Q: The target is a thioredoxin family protein from Hydrogenimonas, or possibly one domain of it, and the binder is a 63-residue minibinder.

Target sequence: MRGIIAAVMMLCSLLEASTIRWYGTFDAALEASRSSGKPMFVVLVERGCGECRQLFVSALRRERIVRLVNGKTIPVIVTKENEDYPIELLYTLEYPAIFLLSPREVLLKPPVTGAVDAALLEEKIFDEL

Starting design: SMLEALKEFIREAQKEGYTLDQVKEILAAKAEEFREMGNEAAASFLESSQGSREDIWVDLALQ

Backbone model:
């Protein structure tokens, strides 16, 4: 009996794995940011970007990063080729690029670009949040 | 295919400004609806794909 209970608890833990609660558009994220007072965590990608895919399966899958992003920010993914974000505000030559924007669309931290790991995010984005 | 239909639904939800959590809630409700109608293939597909919703969300942004 005790082994069955442990197995069910392990299975429930797997089902409870958290993911980042992405907003579908920049405008929806901005509206949520203004309503909550939380900054936007904007991940700018380009199509076919291997380092962008690597970001989502590594640093942004880490439990602590997911908790920081979900708890402290309004997260959204925007795509260079879709032009679904303020292009002149979020300019970069290197992808992926992470911007932390206030509800007033002010950049709160220097952008983080390229090969981004969890330690870099904690140091550069989530420091003092 | 069911996968293509799921991808199209998620793409439309993104465009409408839905969150990933809202999409997960809608799909969970849809899976239950299919099960009540006796369409176990569709219900099972949606239930087995629950863990892939973020992967699909990201894939659509990178396409």

How does this design sit on the target?

A: All the structures and binding effects described here come from computation, and none is a laboratory measurement. The binder uses two stretches. The first, where a loop leads into helix 2, lies along the target loop from Thr19 to Gly24. Binder Tyr18 and Leu20 hydrogen-bond backbone to backbone with target Gly24 and Trp22, while binder Asp21 forms a salt bridge with target Arg21.

The second is helix 3 and the tail. Binder Glu54 and Trp57 meet that same target loop, Val58 rests on target Phe56, and Leu62 lies against target Val45 and Arg53. Binder Asp55 and Asp59 pair with target Arg61 and Arg53, respectively.

Q: The first trial is Q63N. Does predicted binding survive it intact?

A: Yes, essentially intact. The binder's terminal Gln63 makes a backbone hydrogen bond to target Arg47, whereas the shorter Asn63 only grazes target Arg47 and Arg53. That bond seems to matter little. The starting design remains the parent sequence, the best so far and the base for the next mutation.

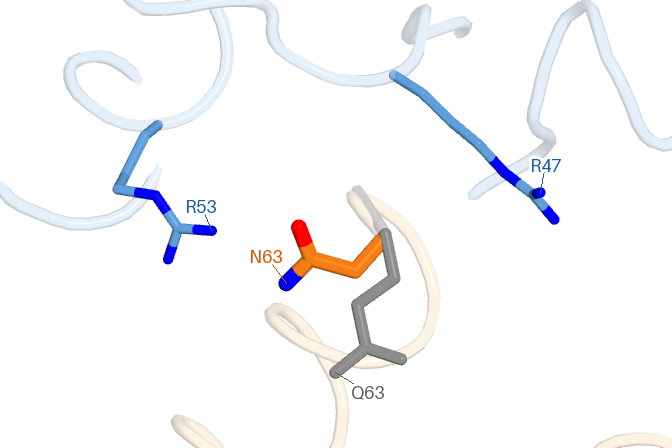
Q63N is shown near target Arg47 and Arg53, with the old side chain in gray, the new one in orange and target residues in blue. Only one of the repeated predictions is pictured each time, with dashes for its possible hydrogen bonds; the discussion ignores those that don't recur across predictions.

Q: Identify the impact of D21P on binding strength.

A: Predicted binding strength increases greatly. Binder Asp21 gives up its salt bridge to target Arg21, but Pro21 still packs against that arginine and also reaches target Glu16. Proline suits the first turn of a helix, so it may steady the start of helix 2, next to the backbone bonds with the target. D21P joins the parent sequence.

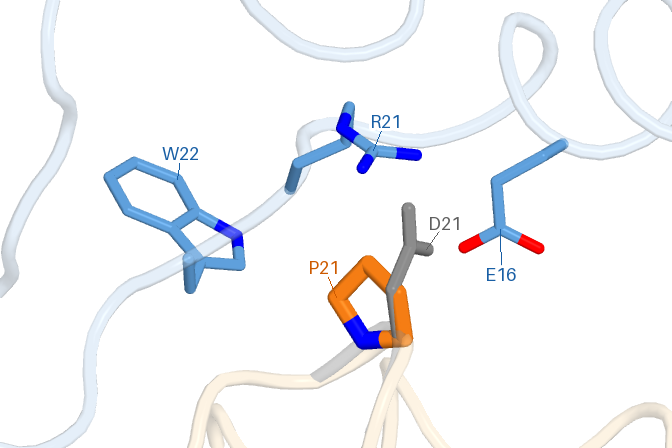
D21P is shown with target Glu16, Arg21 and Trp22.

Q: Should I prioritize A61I when choosing which binders to make?

A: No, predicted binding falls. Binder Ala61, in helix 3, makes a backbone hydrogen bond to Thr79 on a target strand. Ile61 packs against target Ile77 instead. Binder Leu62 gains contact with target Cys52 and Phe56, but Gln63 loses its bond to target Arg47. The bulkier side chain probably shifts the end of the helix, and the extra packing does not compensate.

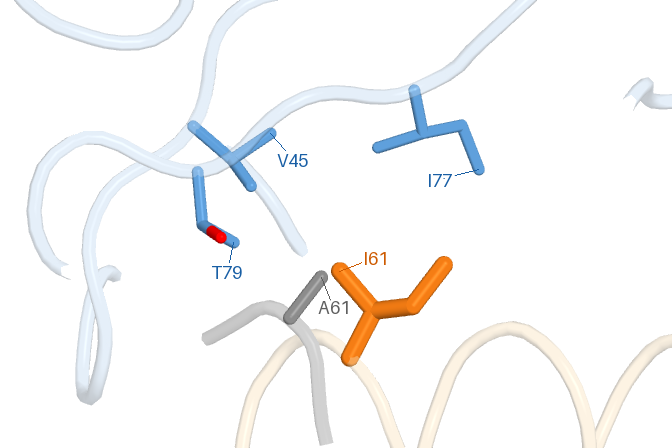
A61I is shown with target Val45, Ile77 and Thr79.

Q: Does binding survive G17Q intact?

A: No, it is predicted to weaken sharply. Binder Gly17, in the loop after helix 1, only brushes target Gly24, Thr25 and Ala28. With glutamine, no reliable binding arrangement emerges. The turn may need a backbone shape that glycine adopts easily, or there may be no room for a side chain.

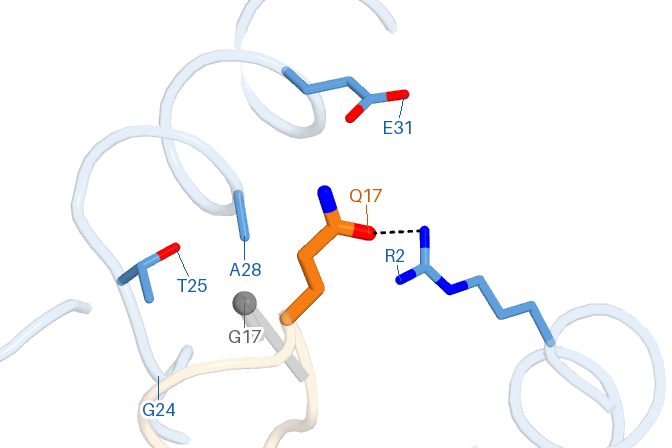
G17Q is shown with nearby target residues, including Gly24, Thr25 and Ala28.

Q: What is the impact of Q14Y?

A: Predicted binding strength drops steeply. Binder Gln14, in helix 1, has only glancing contact with target Gly24 and Thr25, yet the tyrosine variant cannot be placed on the target with confidence. Such light contact does not explain the loss, though a rigid ring might crowd the neighboring loop.

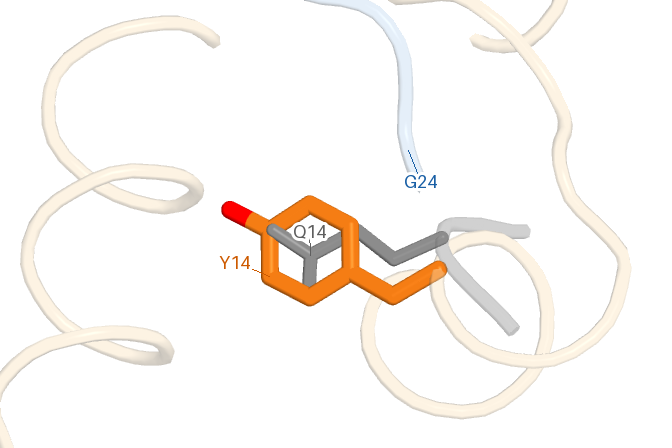
Q14Y is shown beside target Gly24.

Q: Does V58L deserve priority?

A: No, predicted binding falls a long way. Leu58 packs against target Phe56 just as Val58 does, but the binder loses contacts elsewhere: Leu20's packing on target Trp22, Lys24's hydrogen bond to target Thr19, and Glu54's hydrogen bond to Trp22. The longer side chain plausibly acts as a wedge, easing the binder away from the target loop.

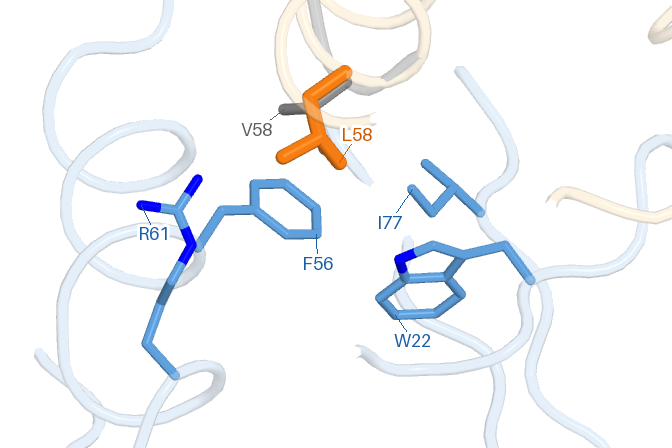
V58L is shown with target Trp22, Phe56, Arg61 and Ile77.

Q: Does binding come through P21L and Q63S together?

A: Not intact, as it is predicted to weaken. Binder Leu21 keeps proline's contact with target Arg21 but not with Glu16, while Ser63 retains the backbone bond to target Arg47. Losing proline is the likelier cause, although this trial cannot separate the mutations. Neither is kept.

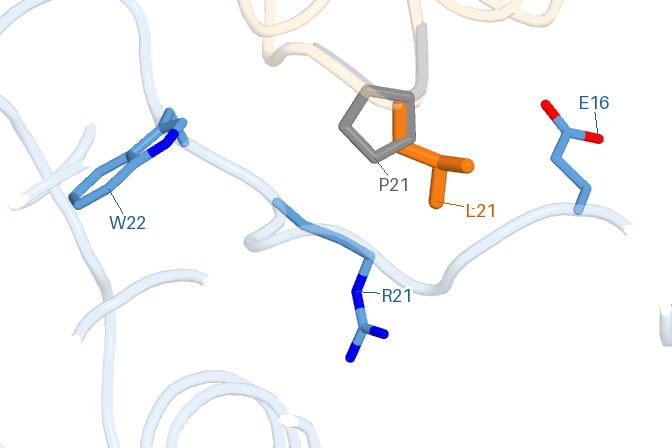
P21L, one of the paired mutations, is shown with target Glu16, Arg21 and Trp22.

Q: Identify the impact of D59W.

A: Predicted binding strength decreases greatly. Binder Asp59, in helix 3, forms a salt bridge with Arg53 on a target helix, and the tryptophan variant finds no convincing position on the target. The mutation both removes a complementary charge and adds a large ring, so either could be responsible.

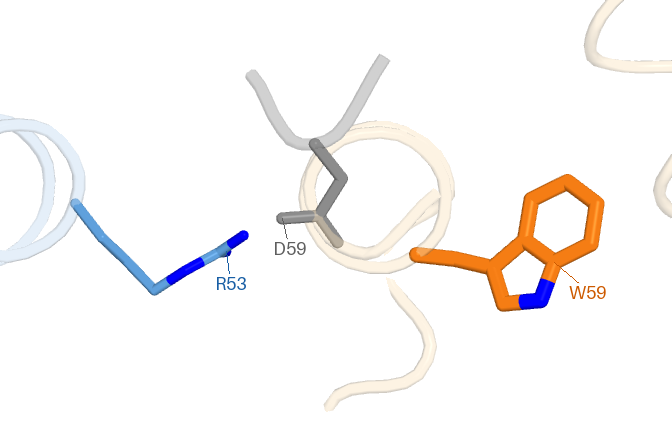
D59W is shown near target Arg53, with the variant laid onto the earlier design's pose.

Q: Should I prioritize P21V?

A: No, predicted binding falls sharply. Like leucine, Val21 touches target Arg21 and misses Glu16. Aspartate, leucine and valine all reach that arginine, yet each design carrying them trails its proline counterpart. This suggests that proline offers more than a nonpolar surface, perhaps through its constrained backbone. Pro21 stays.

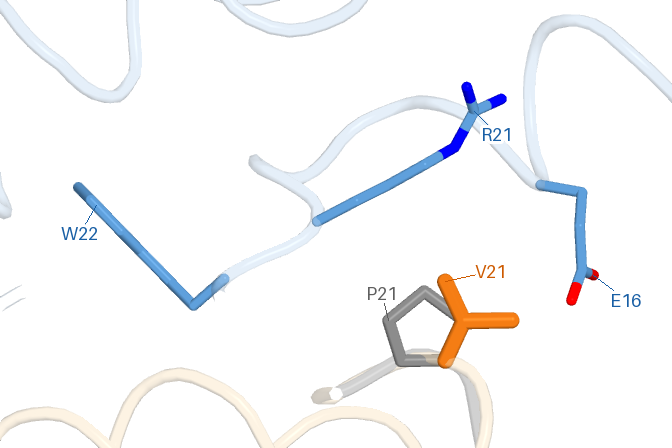
P21V is shown with target Glu16, Arg21 and Trp22.

Q: Does binding survive K15R intact?

A: Yes, the prediction is about the same. At this position in binder helix 1, lysine and arginine alike only skim target Thr25. One long, positive side chain replaces another at the edge of the interface, and the parent sequence keeps Lys15.

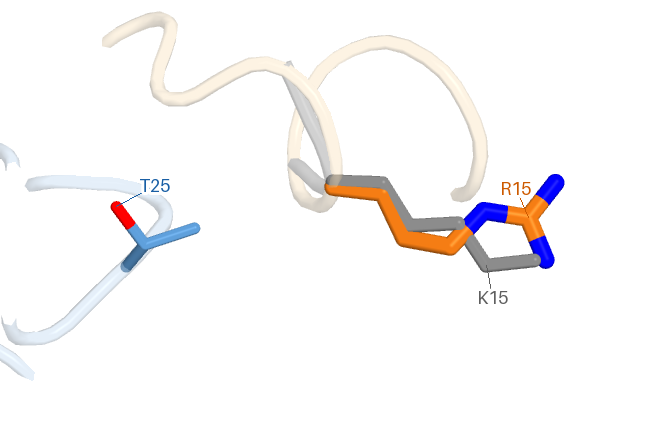
K15R is shown beside target Thr25.

Q: How does L20M affect binding strength?

A: Predicted strength decreases greatly. Binder Met20 preserves the backbone bond to target Trp22 but loses leucine's packing against it. Binder Lys24 also loses its bond to target Thr19, and Trp57 its contact with target Tyr23. Leucine's branched shape seems to seat this region in a way that flexible methionine cannot.

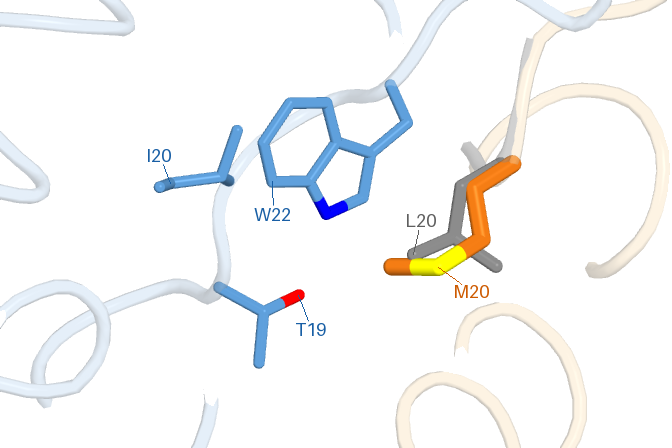
L20M is shown with target Thr19, Ile20 and Trp22.

Q: Is L62Y one to prioritize?

A: No, predicted binding falls steeply. Binder Leu62, at the end of helix 3, nestles against target Val45 and Arg53 and bonds backbone to backbone with target Gly48. The tyrosine variant has no dependable bound structure. Its longer ring and polar hydroxyl probably fit poorly in a space that suits leucine.

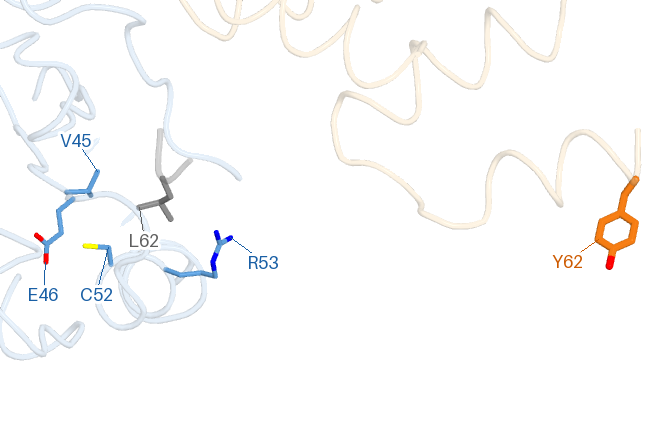
L62Y is shown near target Val45, Glu46, Cys52 and Arg53, with the variant laid onto the earlier design's pose.

Q: Does binding survive E54I combined with W57Y?

A: No, it is predicted to weaken severely. Binder Glu54 packs against target Thr19 and hydrogen-bonds to Trp22, while binder Trp57 spans target Trp22, Tyr23 and Gly24. With both replaced, the binder's placement becomes uncertain. Isoleucine's side chain cannot hydrogen-bond and tyrosine offers a smaller ring, but how much each contributes is unknown.

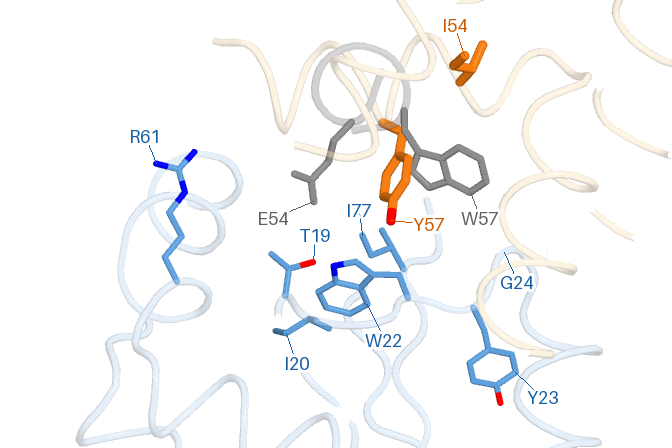
E54I and W57Y are shown with nearby target residues, including Thr19, Trp22, Tyr23 and Gly24.

Q: Identify the impact of K15Q together with Q63N.

A: Predicted binding strength increases. Binder Gln15 grazes target Thr25 as lysine does, and Asn63 again trades the backbone bond to target Arg47 for light contact with Arg47 and Arg53. These contacts do not explain the gain. Q63N alone makes little difference in the starting design, which hints at a role for K15Q, but that mutation is never tested alone. Both enter the parent sequence.

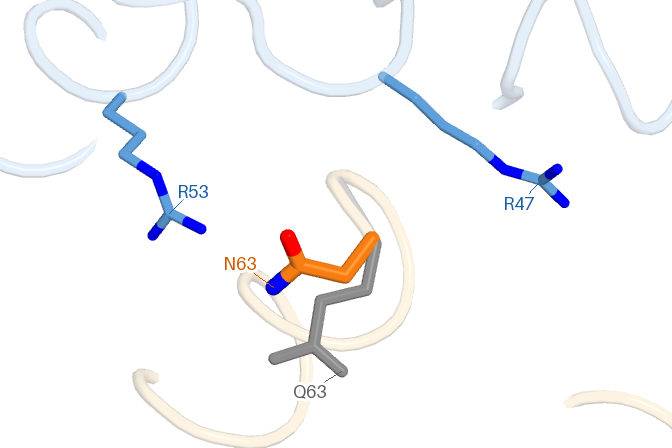
Q63N, one of the paired mutations, is shown with target Arg47 and Arg53.

Q: Should I prioritize Y18K?

A: Yes, predicted binding rises. Binder Tyr18 and Lys18 make the same backbone bond from their loop to target Gly24, so the aromatic ring appears dispensable. No new contact accounts for the improvement, which may arise within the binder itself. Y18K is carried forward.

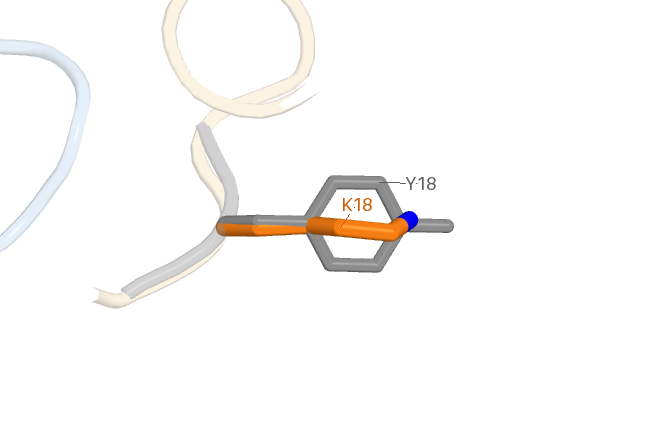
Y18K is shown, with no target residue close enough to be drawn.

Q: Does binding survive R53L in the binder intact?

A: Yes, and it is predicted to improve. Neither Arg53 nor Leu53, in binder helix 3, touches the target consistently, so any effect is probably indirect. Leucine might stabilize the helix, or removing a positive charge might help near the target's arginines. R53L joins the parent sequence.

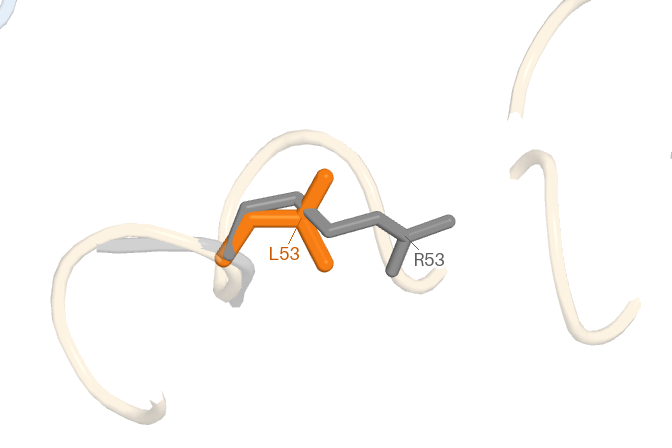
The binder's R53L is shown, with no target residue close enough to be drawn.

Q: What is the impact of K18L?

A: Predicted binding strength is essentially unaffected. Binder Leu18 keeps the backbone bond to target Gly24. Since leucine does about as well as lysine, positive charge is unlikely to explain the earlier gain over tyrosine, and shedding the ring may matter more. The parent sequence keeps Lys18.

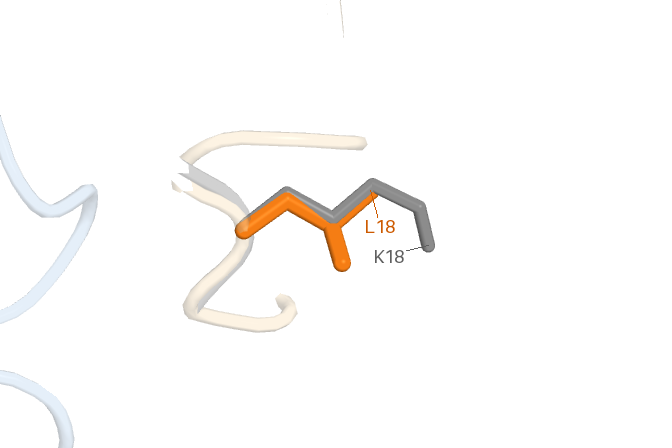
K18L is shown, with no target residue close enough to be drawn.

Q: Which design is best overall?

A: The one carrying K15Q, Y18K, D21P, R53L and Q63N. It is predicted to bind far better than the starting design, and its interface is modelled with confidence.

Final design: SMLEALKEFIREAQQEGKTLPQVKEILAAKAEEFREMGNEAAASFLESSQGSLEDIWVDLALN

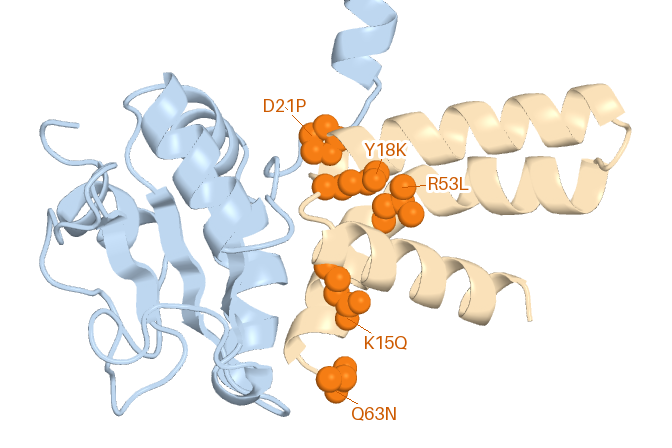
The whole final complex is shown with the target in pale blue, the binder in pale orange and the side chains that differ from the start as orange spheres.

Q: What does this target want from a binder?

A: The predictions favor a close fit along the target loop from Thr19 to Gly24. Binder positions 18 and 20 supply backbone hydrogen bonds, with lysine or leucine preferred to tyrosine at 18, and branched leucine preferred to methionine at 20. Glycine at 17 and proline at 21 flank them, probably setting the local shape. Binder Lys24 and Glu54 add hydrogen bonds and Trp57 a broad aromatic surface, although the latter two are only tested together.

Along the rest of helix 3, the predictions favor nonpolar side chains of modest size: Val58 against target Phe56, a small Ala61 by Thr79, and Leu62 against Val45, Cys52 and Arg53. Acidic Asp55 and Asp59 complement target Arg61 and Arg53. Peripheral positions 15 and 63 allow some variation, and leucine is favored over arginine at binder position 53.

The changes to avoid, by these predictions, are replacing Gly17, Leu20 or Pro21, exchanging Glu54 and Trp57 together, and adding bulk at binder positions 14, 58, 59, 61 or 62.